The target is the DUF4365 domain-containing protein of Klebsiella pneumoniae.

Target sequence: GQVEFSFYLQLKGTTNPSFNSDGTLSFAFRCSTLNFYHSQEPLVMVAVVNLKDKMDEVYNCPIYYLWLDDEWFKIYEEKLKTQESITLRITIGQL

Starting nanobody (VHH), numbered sequentially rather than by an antibody scheme: QVQLQESGGGLVQAGGSLRLSCAASGSTSSFLIMGWYRQAPGKQRELVAHSIIGGYTYYADSVKGRFTISRDNAKNTVYLQMNSLKPEDTAVYYCNAILRKSGNLFASYWGQGTQVTVSS

Modelled complex:
Amino acid sequence: GQVEFSFYLQLKGTTNPSFNSDGTLSFAFRCSTLNFYHSQEPLVMVAVVNLKDKMDEVYNCPIYYLWLDDEWFKIYEEKLKTQESITLRITIGQL
Amino acid sequence: QVQLQESGGGLVQAGGSLRLSCAASGSTSSFLIMGWYRQAPGKQRELVAHSIIGGYTYYADSVKGRFTISRDNAKNTVYLQMNSLKPEDTAVYYCNAILRKSGNLFASYWGQGTQVTVSS
């Protein structure tokens, strides 16, 4: 059968992506928003769409995403309590 | 209840073409992201292409210039035109769709898959 699941999504677009030397994208997300989403669902996705004018191929706008599960929230609990935002390194990946 | 139905897979000679379709039923919501993934035996599932609302697309390096994703919003259907097929394109192809349920709550749906086999 169909595989179905629900999640909260924080989706952002950027025309000025901040790329790291390893090709990952760094982007900051508001901690209060992530905590709120996690209080409602065990699974949260953060995603950034690269919208810059020039692409490697016509109309290629890759999505960089990261799944945040219960384990991730446990590991980063202290930062999520004490910081306004958290900067994540995001790879191009599967949705 | 949202349902995704893939079609268009089959057996084709190397160099040939196939067109995959993925029709969604059971929802009037706009699809945020629709895409195609594939999985060959013993390998991890990989992204082939996706189409984002607003007309943005993405292709994996291995299929750029050979595959084209397109969308018919009136039919809630996404297509994958596969040209210049190679034996390494052999895989089960899965359709995925991300739909808004309410506010910032979304759901991910997967089709059952359609087999594509490219013979040399």

All structures and binding outcomes described here are computed, not measured.

## Variant 1

The binder's CDR2 changes from Y to P at position 59, and CDR3 from F to Y at position 106. Binder Y59 only grazes target N60, while F106 lies against target F7 and L9 and shares a backbone hydrogen bond with F7. Predicted binding is essentially unchanged, and the starting design remains the parent. P59 has no stable contact, and Y106 repeats the phenylalanine's interactions, so the added hydroxyl appears to contribute little.

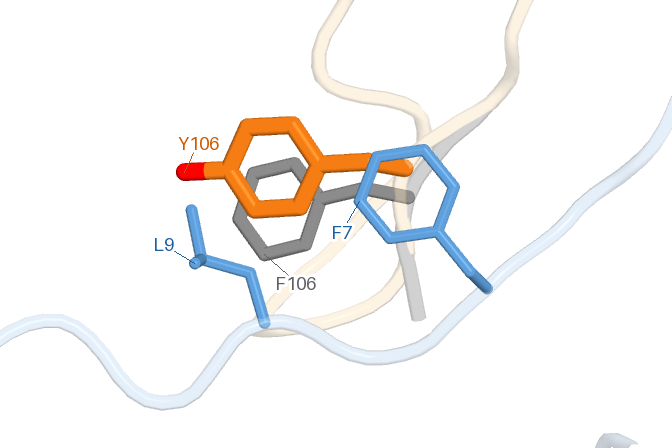
F to Y at position 106 beside target F7 and L9, with the old side chain gray, the new one orange and target residues blue. Only one of the repeated predictions is pictured each time, with dashes for its possible hydrogen bonds; some don't hold up in repeat predictions, and the text doesn't count them.

## Variant 2

Y to F at position 58 removes the hydroxyl from a CDR2 ring that contacts target N60, P62 and I92. The variant ranks level with the parent and is not retained. F58 keeps N60 and P62 and exchanges I92 for C61, suggesting that the hydroxyl is dispensable.

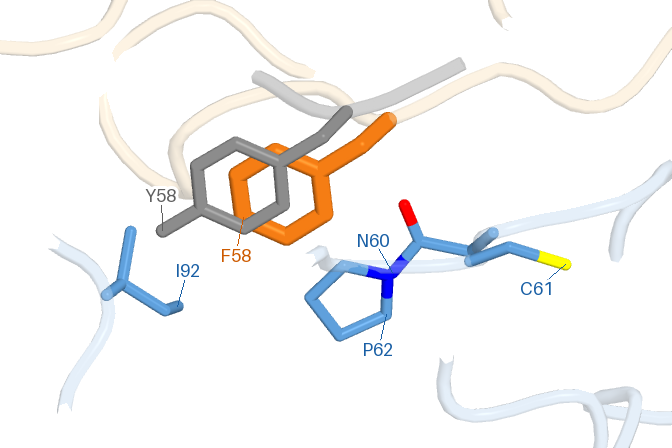
Y to F at position 58, with target N60, C61, P62 and I92.

## Variant 3

I to M at position 33 accompanies L to G at position 105. I33, in CDR1, touches target I63 and L95; L105, in CDR3, touches target F7, Y8 and E41. A large predicted loss follows, and the parent stands. The complex cannot be modelled reliably. Glycine removes a hydrophobic side chain and loosens the backbone, but either substitution could be responsible.

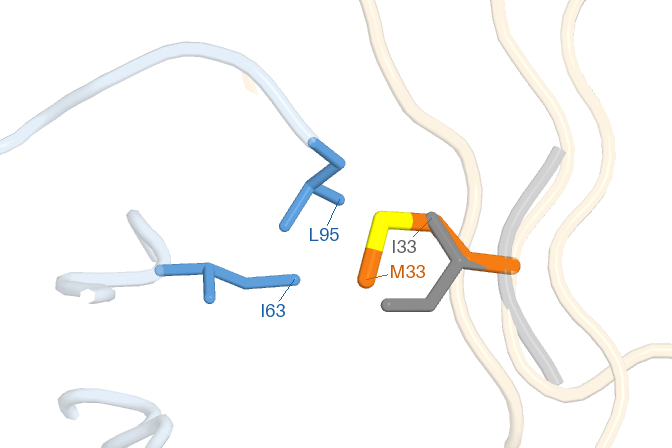
I to M at position 33, overlaid on the parent's pose, with target I63 and L95.

## Variant 4

Y to F at position 59, which lightly contacts target N60, is paired with F to Y at position 106, beside target F7 and L9. The pair is computed to be neutral and is dropped. F59 finds no lasting partner and Y106 preserves the existing contacts, again suggesting tolerance at both sites.

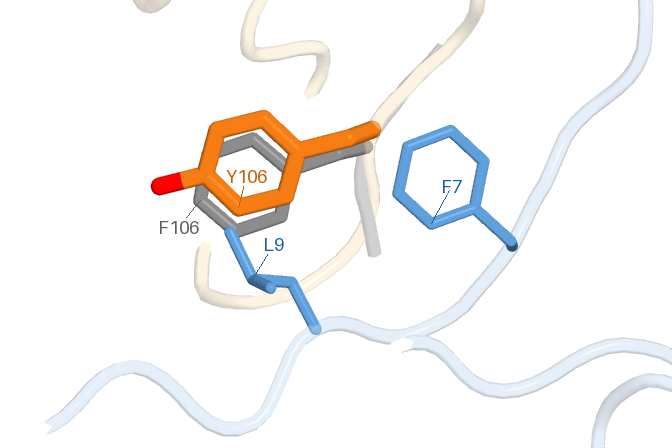
F to Y at position 106, with target F7 and L9.

## Variant 5

This variant combines I to P at position 33, N to K at position 104, L to Y at position 105 and A to P at position 107. I33 and L105 have the contacts given above, and A107 skirts target F5 to F7. N104 touches target Y8, hydrogen-bonds to target Y37 and pairs its backbone with target L9.

Predicted binding is much weaker, so the parent is kept. No dependable binding geometry emerges. Proline lacks a backbone NH and might disrupt the pairing of CDR3 with the target strand, although the four effects cannot be separated.

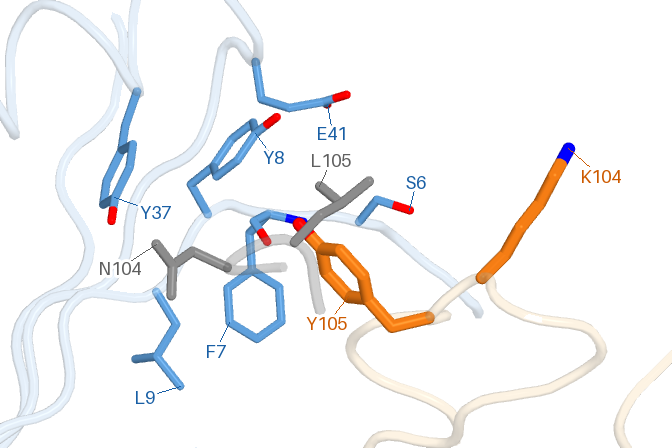
L to Y at position 105 and N to K at position 104, overlaid on the parent's pose, with target S6 to L9, Y37 and E41.

## Variant 6

L to V at position 105 shortens the side chain that meets target F7, Y8 and E41. This substitution alone is expected to reduce affinity and is rejected. The binder's placement becomes uncertain. Valine is also hydrophobic, so leucine's reach or shape probably matters.

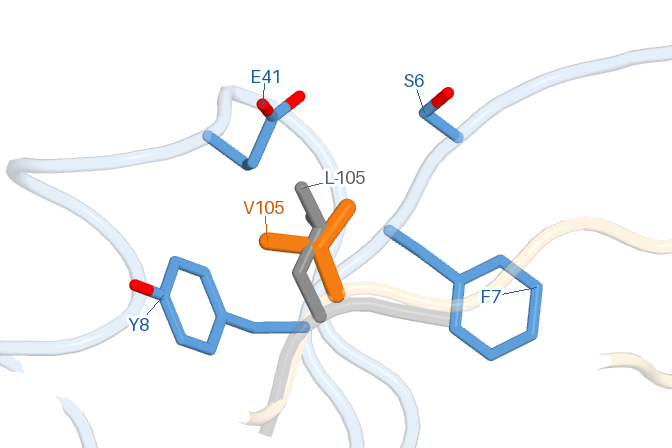
L to V at position 105, with target S6, F7, Y8 and E41.

## Variant 7

L to G at position 32 removes the CDR1 side chain touching target L11, and L to M at position 105 alters the one beside target F7, Y8 and E41. The variant ranks lower and is set aside. Its modelled orientation is unreliable, leaving open whether the lost CDR1 contact or the more flexible methionine is at fault.

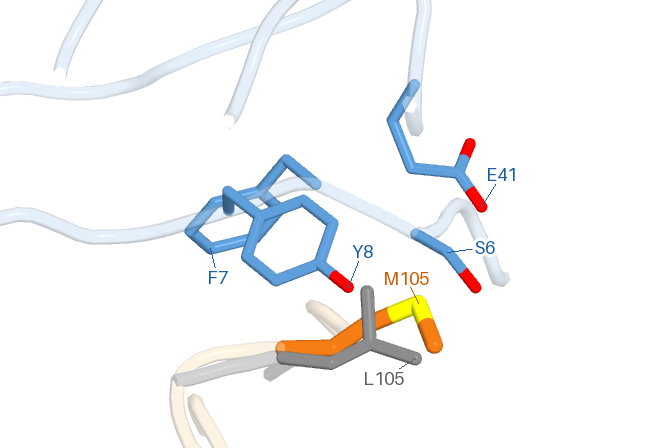
L to M at position 105, with target S6, F7, Y8 and E41.

## Variant 8

F to Y at position 106, next to target F7 and L9, now comes with S to M at position 108. S108 touches target F5 and forms a backbone hydrogen bond with it. The result is a predicted gain, and this variant becomes the parent.

M108 keeps both interactions and extends to target W67 and L95, while Y106 behaves as before. Methionine filling a hydrophobic recess is the likelier explanation, since Y106 appeared in two neutral variants, but it is not tested alone.

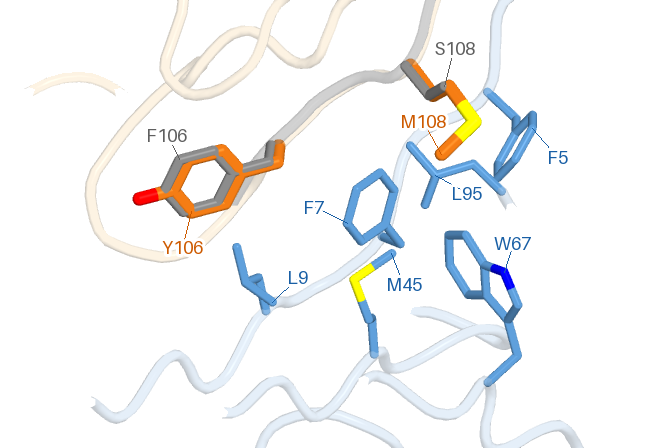
S to M at position 108 and F to Y at position 106, with target F5, F7, L9, M45, W67 and L95.

## Variant 9

The substitutions are L to W at position 32 and Y to N at position 58. L32 touches target L11, and Y58 covers target N60 to P62 and I92. Together they are expected to enhance affinity, and both are carried forward.

W32 reaches target L9, M45, Y59 and I63, whereas N58 retains only I92, and several other CDR2 contacts disappear. The large indole may bury enough nonpolar surface to compensate, though the credit cannot be divided.

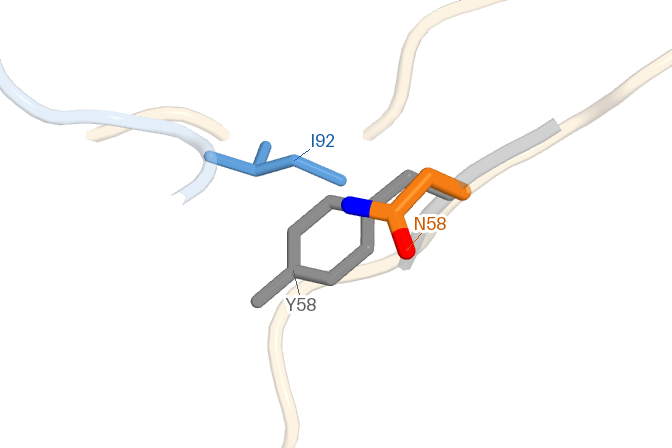
Y to N at position 58 near target I92, with the previous binder overlaid on the new pose.

## Variant 10

I to V at position 52 trims a CDR2 residue touching target Y59 and I63, and Y to M at position 106 replaces the ring against target F7 and L9. The ranking hardly moves, and the parent is unchanged. V52 keeps only I63, while M106 maintains all the tyrosine's contacts. Position 106 apparently does not require an aromatic residue.

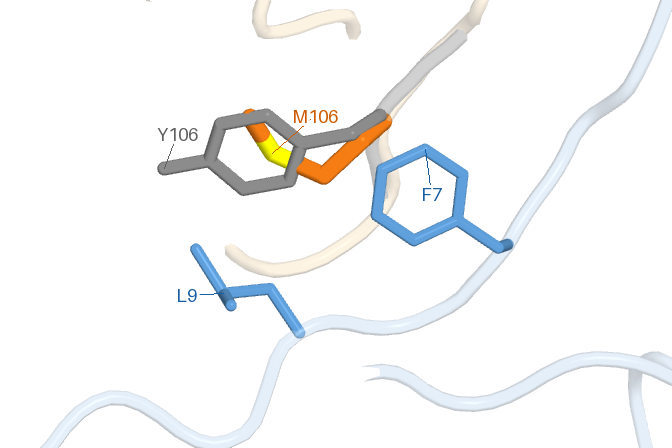
Y to M at position 106, with target F7 and L9.

## Variant 11

N to H at position 104 replaces a residue that hydrogen-bonds to target Y37 and to the backbone of target L9. Predicted affinity is similar, and histidine is not adopted. H104 keeps the backbone bond and rests against target Y8 and Y37, which may offset the missing hydrogen bond to Y37.

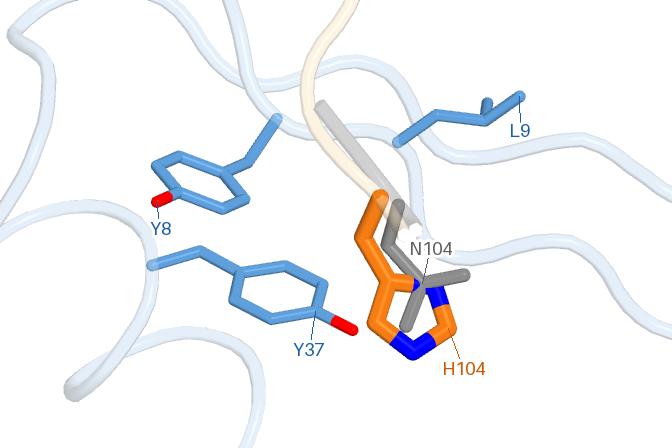
N to H at position 104, with target Y8, L9 and Y37.

## Variant 12

The changes are I to M at position 52, N to S at position 58, N to L at position 104 and Y to W at position 106. In the parent, I52 contacts target Y59 and I63, N58 target I92, N104 target L9 and Y37, and Y106 target F7 and L9.

The combination is computed to be unfavorable and is discarded. M52 loses target Y59, S58 scarcely reaches I92, and W106 keeps the tyrosine's contacts. L104 touches target Y8 and Y37 but forms neither of the asparagine's hydrogen bonds, one plausible cause among several.

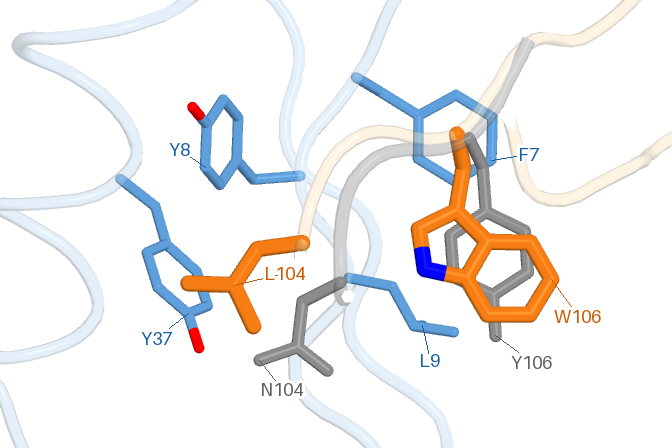
Y to W at position 106 and N to L at position 104, with target F7, Y8, L9 and Y37.

## Variant 13

H to F at position 50 is combined with Y to R at position 109. H50, in CDR2, brushes target Y65, and Y109, in CDR3, lies against target E4. No clear change in binding is predicted, so the parent stays. F50 contacts target I63, Y65, I92 and G93, and R109 forms a salt bridge with E4. These added contacts do not explain the flat result.

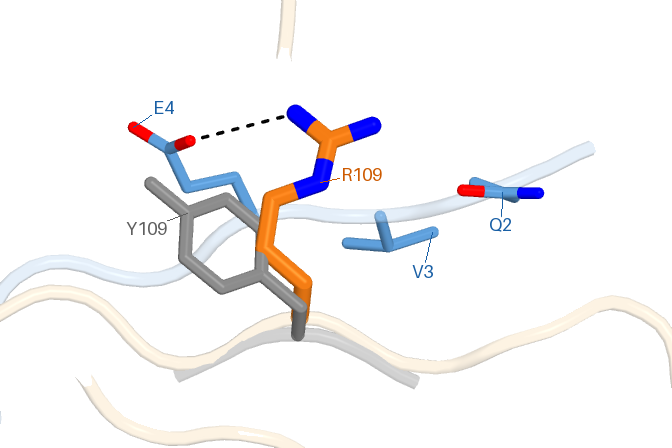
Y to R at position 109, with target Q2, V3 and E4.

## Variant 14

L to K at position 105 comes with the reversion M to S at position 108. In this parent, L105 touches target Y8, and M108 touches target F5, F7 and W67. Predicted binding is weaker, and neither change is kept. K105 retains Y8 and gains a salt bridge to target E41, while S108 has only its backbone bond to F5. The charge pair probably cannot make up for the lost hydrophobic burial, although lysine may itself be costly.

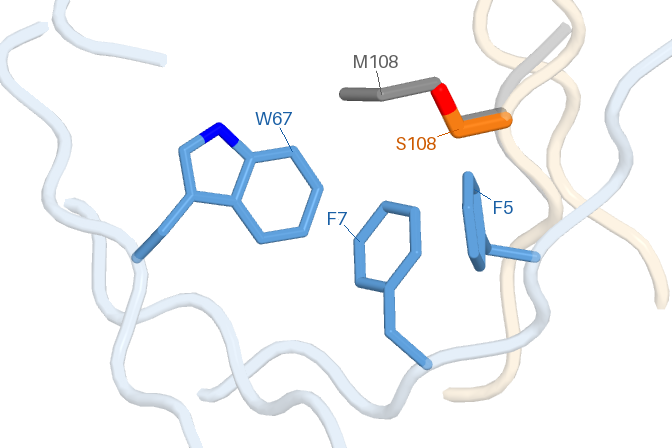
M to S at position 108, with target F5, F7 and W67.

## Variant 15

A to M at position 107 lengthens a CDR3 residue that makes only glancing contact with target E4 to F7. The variant ranks higher and becomes the parent. M107 lies along target E4, F5 and S6, and binder V2 gains a backbone hydrogen bond to target Q2. The longer side chain likely covers strand surface that alanine leaves open.

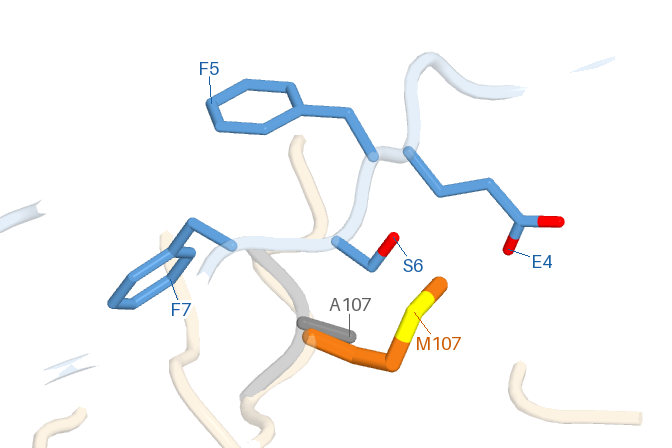
A to M at position 107, with target E4, F5, S6 and F7.

## Variant 16

This variant has I to L at position 33, G to I at position 55, Y to G at position 56 and N to D at position 104. I33 has no consistent contact in this parent. In CDR2, G55 grazes target Y59 and N60, and Y56 lies along target N60 to P62, with a backbone hydrogen bond to N60. N104 engages target Y8, L9 and Y37.

The set is computed to be favorable, and all four are carried forward. I55 contacts target V49 and C61 and forms a backbone hydrogen bond with C61. L33 and G56 touch the target only lightly, and D104 preserves the asparagine's interactions. Moving the bulky residue from position 56 to 55 may seat CDR2 better, but no substitution is isolated.

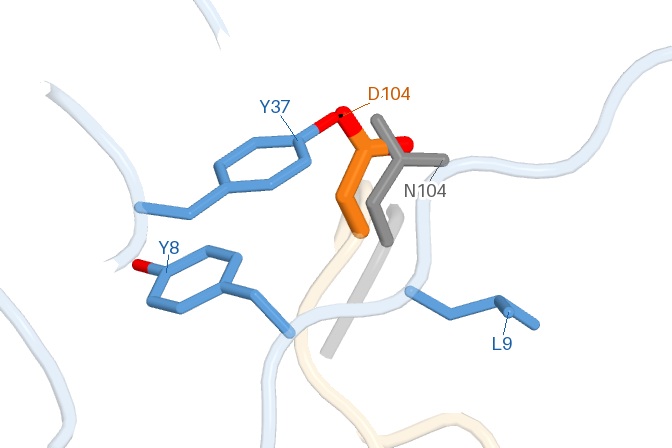
N to D at position 104, with target Y8, L9 and Y37.

## Variant 17

H to Y at position 50 is paired with L to V at position 105. H50 sits at the edge of target I63 and L95, and L105 contacts target Y8 and E41. The pair is expected to reduce affinity sharply and is not kept. Y50 rests against I63, and V105 retains Y8 but loses E41. This agrees with the earlier predicted loss for valine alone, although the tyrosine may also contribute.

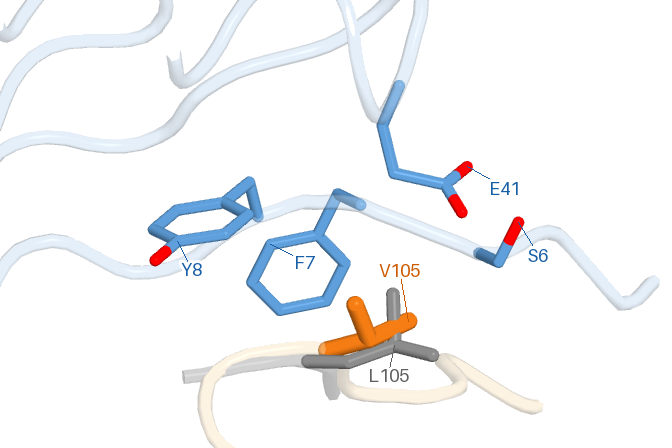
L to V at position 105, with target S6, F7, Y8 and E41.

## Variant 18

I to G at position 55 and Y to F at position 106 both restore starting residues. I55 engages target V49 and C61, and Y106 engages target F7 and L9. A predicted loss results, leaving the parent in place. G55 gives up both contacts and the backbone bond to C61, whereas F106 matches the tyrosine's interactions. Position 55 is therefore the more likely cause.

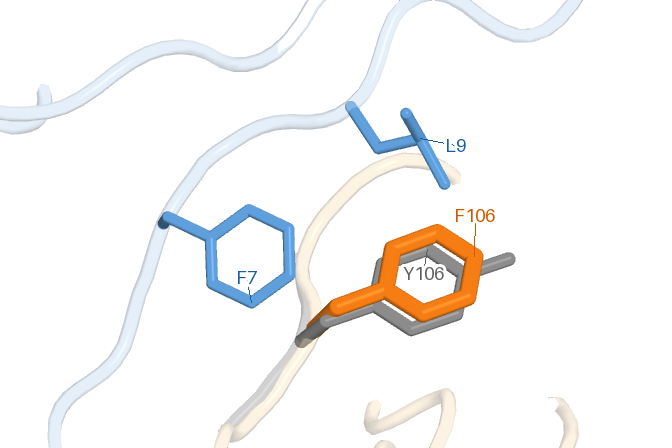
Y to F at position 106, with target F7 and L9.

## Final design and target preferences

Variant 16 is the best design overall. It ranks far higher than the starting nanobody and has a confidently predicted interface. It carries W32, L33, I55, G56, N58, D104, Y106, M107 and M108.

Final sequence: QVQLQESGGGLVQAGGSLRLSCAASGSTSSFWLMGWYRQAPGKQRELVAHSIIGIGTNYADSVKGRFTISRDNAKNTVYLQMNSLKPEDTAVYYCNAILRKSGDLYMMYWGQGTQVTVSS

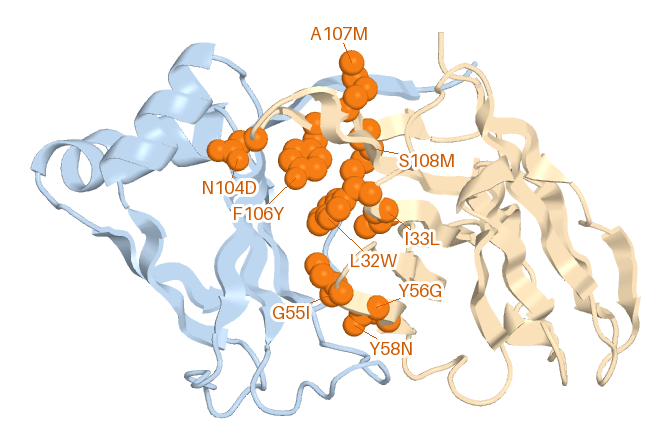
The final complex, with the target pale blue, the binder pale orange and side chains that differ from the start as orange spheres.

The predictions favor a binder that runs along the target's N-terminal strand, with binder positions 104, 106, 108 and 110 hydrogen-bonding through their backbones to target L9, F7, F5 and V3. On this scaffold they favor leucine at 105, beside target Y8 and E41, and methionine at 107, over target F5 and S6. Methionine also appears to suit 108, where it reaches target F5, F7, W67 and L95. Position 106 accepts F, Y or M against target F7 and L9, and position 104 accepts the polar residues N, H or D beside target Y37.

Outside CDR3, the higher-ranking designs place tryptophan at 32, near target L9, and isoleucine at 55, against target V49 and C61, although both arrived with other substitutions.

The predictions argue chiefly against replacing L105, since every variant that does so ranks lower. With less certainty, they disfavor shrinking positions 55 or 108, placing leucine at 104 and introducing proline at 33 or 107. Variants with new salt bridges to target E4 or E41 show no predicted advantage, so the favored approach is to preserve the backbone pairing and add well-fitted hydrophobic side chains around it.